# Nanobody changes at a helical surface of ubiquitinyl hydrolase 1

The target was a vertebrate ubiquitinyl hydrolase 1, an enzyme that removes ubiquitin from proteins. The site comprised two helical stretches and their adjoining loops. All structures and binding outcomes described here came from computation, and none was measured.

Target sequence: MDSIFHEKQEGSLCAQHCLNNLLQGEYFTPVDLSSIAHQLDEEERMRMAEGGLSSEEYRTFLQQPSGNMDDSGFFSIQVISNALRVWGLELILFNSREYQSLMINPVNEKAFICNYKEHWFTIRKLGQQWFNLNSLLTGPELISDTYLALFLAQLQQEGYSIFVIRGNLPECEAEQILGIMRVHQQQRPRLIGEEEAQTKMGFGVEDEVVDEDEELKRALALSRQAMDVEDEDADLRRAIQLSIQQQQAQPNIPQQSDTHSTSDSGEQS

Starting nanobody: QVQLVESGGGLVQAEGSLRLSCLVSGDVDIDLMLGWYRQAPGKQREFVARIILGSGINYADSVRGRFTISKDNSKKTLYLQMGSLQPEDTAVYYCRLISGKDYWGQGTQVTVSS

In silico complex, binder last:
Amino acid sequence: MDSIFHEKQEGSLCAQHCLNNLLQGEYFTPVDLSSIAHQLDEEERMRMAEGGLSSEEYRTFLQQPSGNMDDSGFFSIQVISNALRVWGLELILFNSREYQSLMINPVNEKAFICNYKEHWFTIRKLGQQWFNLNSLLTGPELISDTYLALFLAQLQQEGYSIFVIRGNLPECEAEQILGIMRVHQQQRPRLIGEEEAQTKMGFGVEDEVVDEDEELKRALALSRQAMDVEDEDADLRRAIQLSIQQQQAQPNIPQQSDTHSTSDSGEQS
Amino acid sequence: QVQLVESGGGLVQAEGSLRLSCLVSGDVDIDLMLGWYRQAPGKQREFVARIILGSGINYADSVRGRFTISKDNSKKTLYLQMGSLQPEDTAVYYCRLISGKDYWGQGTQVTVSS
């Protein structure tokens, strides 16, 4: 576990953390992602200008905020995709017809990145084991092969966009170590900001082995609590807990297969 | 097979200028992420400047306005024009390329005397 690179959330910069946790190193900064977003906005501006500087489309475009970044630290899938080009990595939409027709068992992939609203996070294979590297966790979380498939299915039903990572991920210490040994995790990581204040976690005490039933209980409990809270950060933390557990009832918020299905679209619940 | 070779370092007086070069050899795309880092004695390596995806330029705050990064794709060479040099700029300067893999040069020493 100590060999696994994991950036914890600082502010609202989850896209940077998602990428660095995927790559297992400090490769990107928010300035890098901002530069990519600016390039994308300028390319779009140039394309819209081809219809004429007086066109309604161009004038409307100039009045709109960027679709690729905002002041809260959000970055679009287009920014993520371009950042990954630096490493020769590609994103494939998990629920696309093309990908699903391949009938690949998810445990045979290398990594996934997931997006809900404005939060990005990484699920990655290191050696022969899967880890949730979500920056809202206090550390890496071991995922069983059985739970991975159920977790991805539940994320889809909750409206997450899931992307498969293809290409050669950079070498990292964790891959070398976990390639020759397996780890066991008795204590699941907590959400950041829920350290000692979550003392009711006593039933998930450090002295007990965490299993799939216990993970399912936690996800179910947190899911019901999230229904009473309209805080975006709390929703994201709840989604992480559900991502740890076996699949349950389907969420009522459908997610489009479109890569532009992120949060502030005005989409109904 | 991929090599990055820095040159242009040396000793310079404060307020002076230097131009660093990094020649990239091998079959790689230099438009992805190419930049400069430096490490002063007793300090950790720090970012100086980089170009991402061909045109996204980023500078560390400590060098903004004094240093200029550029490249020549036909020569596969990255440059760092350093002006208004101060003793605090004394370091080994490293070229870095990320193009499917993470490549580093061996570094070139820059020493700024007061």

Numbering was sequential along each chain, not by an antibody scheme. Every change was made in the binder, and each mutant was compared with its parent, the best design up to that point.

## The CDR loops across the site

The first mutant, L to A at position 53 with D to Y at position 102, gave a large predicted loss. In the parent, CDR2 residue L53 lay against target I36, N82 and V86, and CDR3 residue D102 rested on target W87. The mutant could not be placed reliably. Alanine may have removed useful hydrophobic surface, but neither change was isolated.

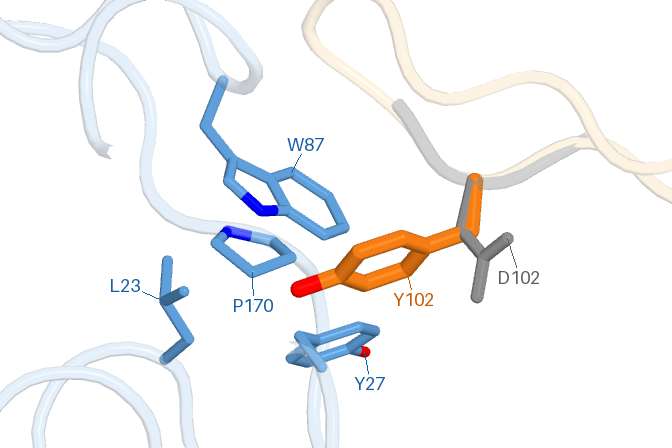
D to Y at position 102, overlaid on the parent's pose, with the old side chain gray, the new one orange and target L23, Y27, W87 and P170 blue. The close-ups each come from a single predicted structure, whose polar contacts are dashed; the description keeps to bonds found in a majority of the models.

Within CDR3, S to Y at position 99 with D to S at position 102 also brought a large predicted loss. Tyrosine only grazed target V86, as serine had, while the shorter residue at 102 nearly lost touch with target W87. The added ring apparently offered nothing in compensation.

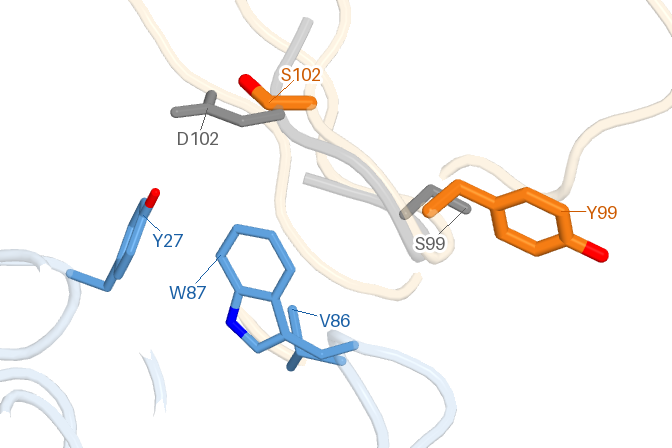
S to Y at position 99 and D to S at position 102, beside target Y27, V86 and W87.

Combining L to E at position 32 with I to Q at position 52 produced a large predicted loss. CDR1 residue L32 had touched target V86, and CDR2 residue I52 had nestled among target F28, D32, I36 and V86. No dependable binding arrangement emerged, perhaps because polar groups were costly to bury against this mostly hydrophobic patch.

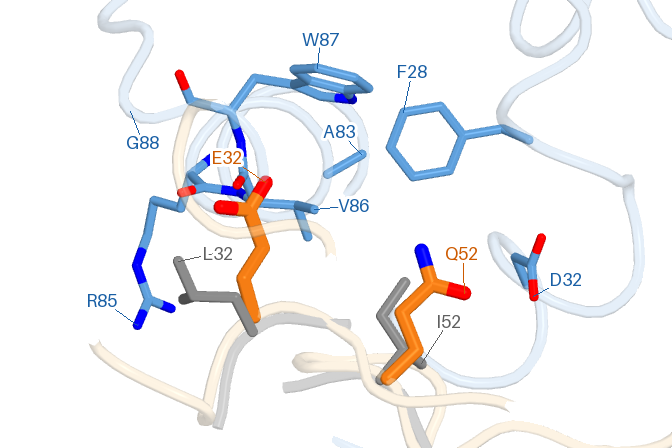
L to E at position 32 and I to Q at position 52, overlaid on the parent's pose near target F28, D32 and V86.

For I to L at position 52 with N to Y at position 58, the predicted loss was again large. Binder N58 had met target V31 and hydrogen-bonded to target D32, which binder I52 also touched. The mutant's placement was uncertain, so either altered branching or a bulky ring could have disturbed CDR2.

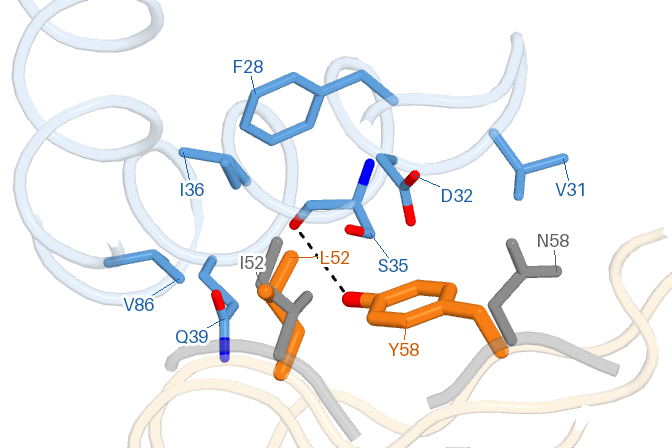
I to L at position 52 and N to Y at position 58, with target F28, V31, D32, I36 and V86.

M to I at position 33, paired with R to F at position 96, led to a large predicted loss. CDR1 residue M33 had leaned on target V86, whereas CDR3 residue R96 only skimmed target Y27. Without a trustworthy pose, the contacts could not explain the result, and the starting design remained the parent.

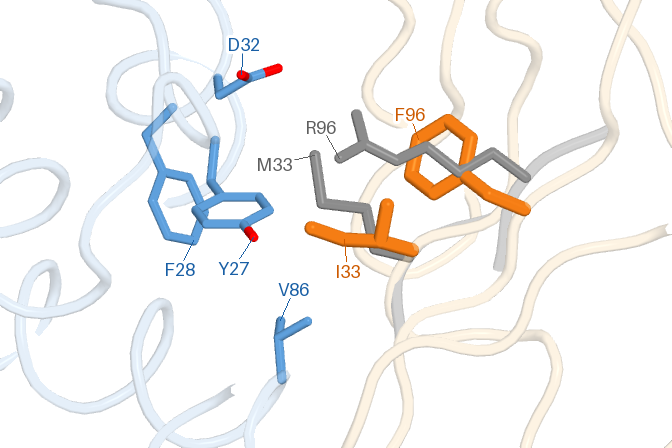
M to I at position 33 and R to F at position 96, near target Y27, F28, D32 and V86.

## CDR1 beside target V86

L to F at position 32 left predicted binding essentially unchanged. The ring kept leucine's contact with target V86 and also reached target R85, with no evident benefit. It was not retained.

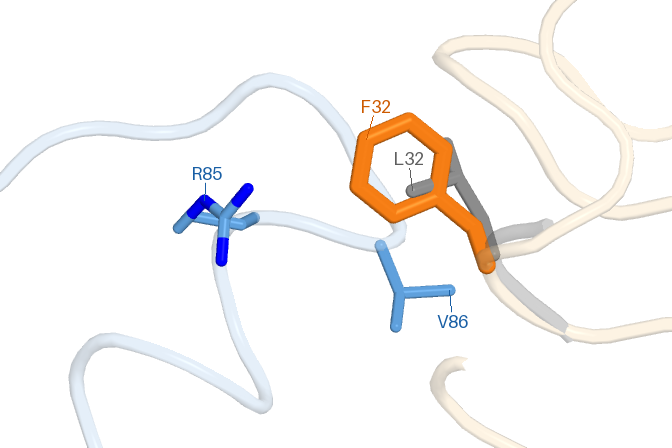
L to F at position 32, beside target R85 and V86.

L to G at position 32 yielded a predicted gain and was carried forward. Glycine scarcely reached target V86, and binder M33 also stopped packing there. Lost contacts did not explain the gain, although glycine's backbone freedom may have let CDR1 settle more comfortably.

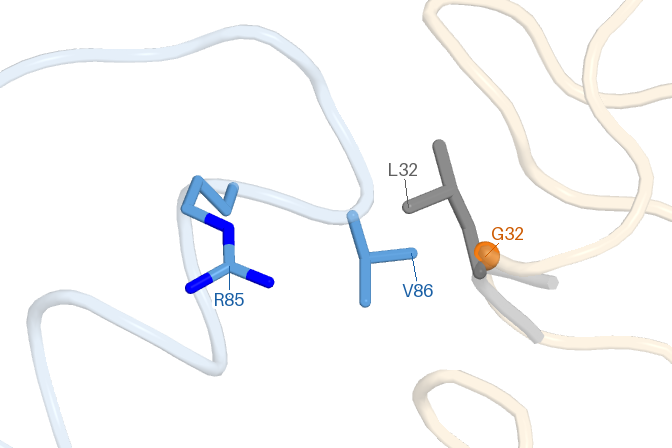
L to G at position 32, beside target R85 and V86.

## Loop contacts along both helices

G to A at position 56 with G to R at position 100 gave a further predicted gain, and this mutant became the parent. In CDR2, alanine turned a marginal contact with target S35 into packing. In CDR3, arginine preserved the backbone hydrogen bond to target V86 and added contact with target W87 and G88. Meanwhile, binder L53 exchanged target I36 for R85, and binder S55 went from hydrogen bonding with target Q39 to resting against it. Either new side chain may have helped by filling space that glycine left empty.

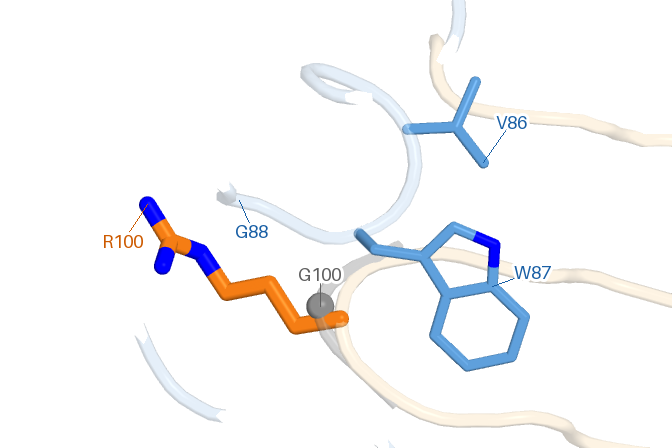
G to R at position 100, with target V86, W87 and G88.

In CDR1, G to V at position 32 with M to L at position 33 caused a large predicted loss. Both new side chains pressed against target V86, whereas this parent's M33 had lain on target F28. Binder S55 also left target Q39. Restricting the loop or redirecting position 33 could have been responsible.

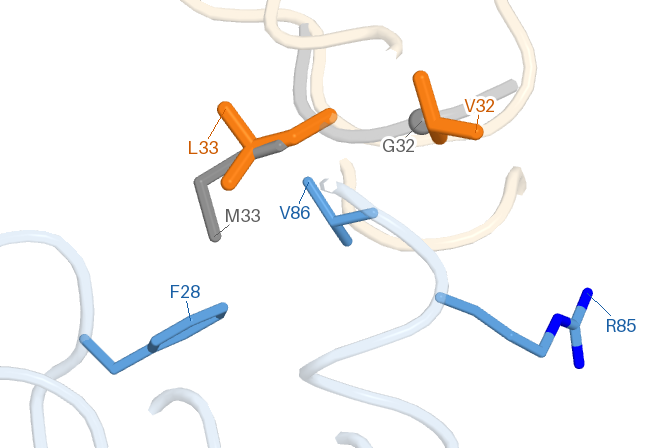
G to V at position 32 and M to L at position 33, with the parent overlaid on the new pose near target F28, R85 and V86.

I to V at position 57 with D to N at position 102 resulted in a predicted loss. The CDR2 backbone at 57 still hydrogen-bonded to target S35, and asparagine still sat on target W87. The contacts offered no explanation, though the missing negative charge may have mattered.

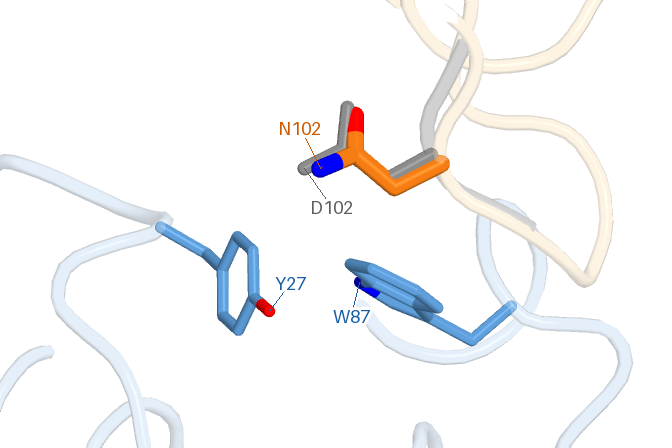
D to N at position 102, near target Y27 and W87.

A to K at position 56 was enough for a large predicted loss. Alanine had fitted against target S35, but the lysine mutant had no well-defined position on the target. A long, charged side chain was probably hard to accommodate so close to the helix.

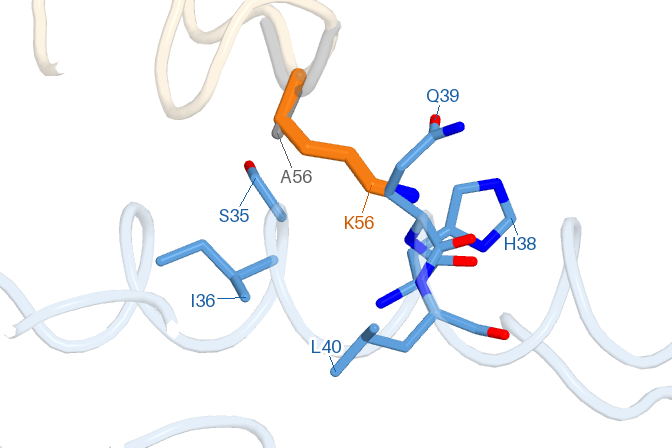
A to K at position 56, overlaid on the parent's pose near target S35, I36, H38, Q39 and L40.

With L to T at position 53, the predicted loss was likewise large. Leucine had covered target N82, R85 and V86, while threonine merely brushed N82 and V86. Binder S55 returned from packing to hydrogen bonding with target Q39. Consistent with the earlier alanine mutant, position 53 seemed to need hydrophobic reach.

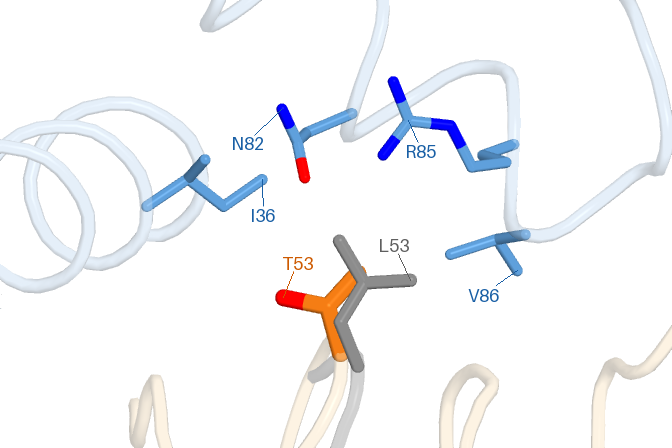
L to T at position 53, with target I36, N82, R85 and V86.

In CDR3, I to L at position 98 incurred a predicted loss. Leucine kept contact with target Y27 and W87 but gave up target V86, which binder M33 now touched. Because the two side chains are isomers, shape probably mattered more than hydrophobicity alone.

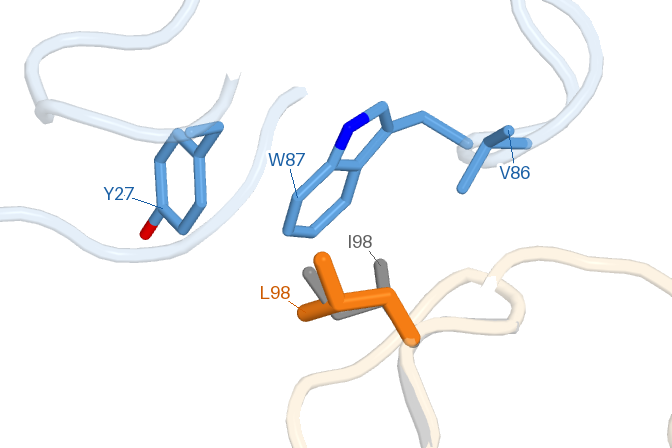
I to L at position 98, among target Y27, V86 and W87.

## Around target D32 and W87

R to Y at position 50 produced a large predicted loss. This CDR2 arginine had formed a salt bridge with target D32, and tyrosine found no lasting partner. Binder N58 also lost target V31, and binder I98 lost target Y27, suggesting that the polar anchor had steadied the wider interface.

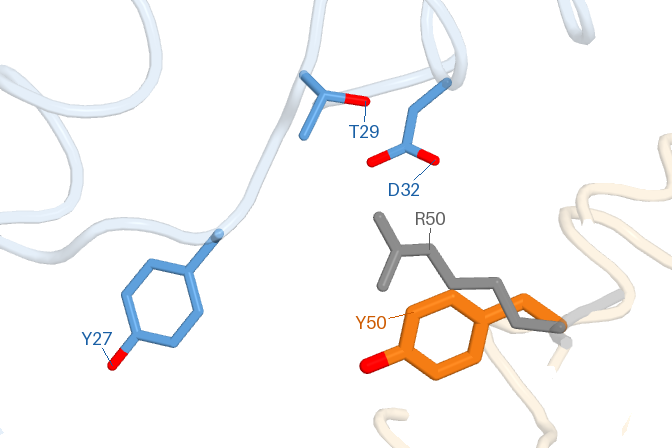
R to Y at position 50, near target Y27, T29 and D32.

R to H at position 50 with R to F at position 100 delivered a predicted gain, and both were kept. In place of the salt bridge, histidine lay against target V31, D32 and S35 and hydrogen-bonded to the latter two. Phenylalanine maintained the backbone bond to target V86 and the contacts with target W87 and G88, a plausible setting for an aromatic ring. The pose shifted: binder M33 moved from target F28 to D32 and V86, framework residue F47 met target V31, and binder N58 let go of target V31 and D32. Neither change could be credited separately.

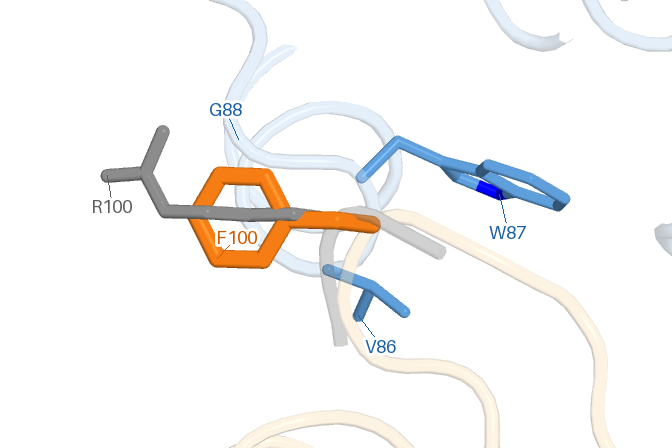
R to F at position 100, with target V86, W87 and G88.

## The whole interface

This last mutant was the best overall, a large predicted gain over the start with a confidently modelled interface. It carried L to G at position 32, R to H at position 50, G to A at position 56 and G to F at position 100.

Final nanobody: QVQLVESGGGLVQAEGSLRLSCLVSGDVDIDGMLGWYRQAPGKQREFVAHIILGSAINYADSVRGRFTISKDNSKKTLYLQMGSLQPEDTAVYYCRLISFKDYWGQGTQVTVSS

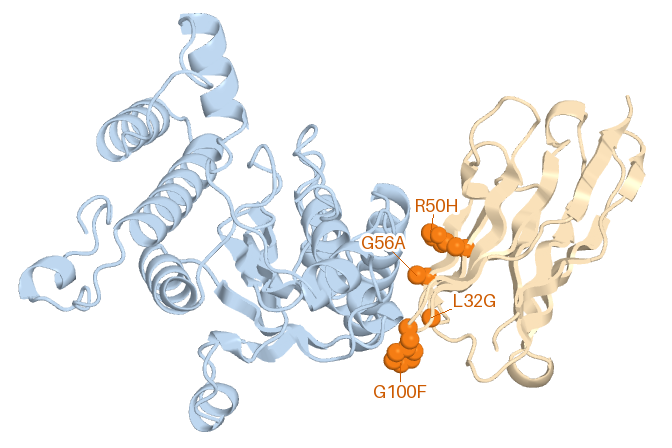
The final complex, with the target pale blue, the binder pale orange and side chains differing from the start as orange spheres.

The predictions favored a binder that covered target I36, V86 and W87 with well-fitted hydrophobic side chains: isoleucine at 52 and 98, and leucine at 53. At 100, they favored a backbone hydrogen bond to target V86 with a large side chain lying over target W87 and G88, although arginine and phenylalanine each arrived alongside another change. Target D32 appeared to need a polar partner at binder position 50, either arginine or, with F100, histidine. Glycine was preferred at binder position 32, a small residue suited 56, and the best design retained M33, N58 and D102.

The predictions disfavored tyrosine at 50, threonine at 53, lysine at 56 and leucine at 98. Replacing binder M33, I52, N58 or D102 also accompanied predicted losses, though only paired changes tested those positions.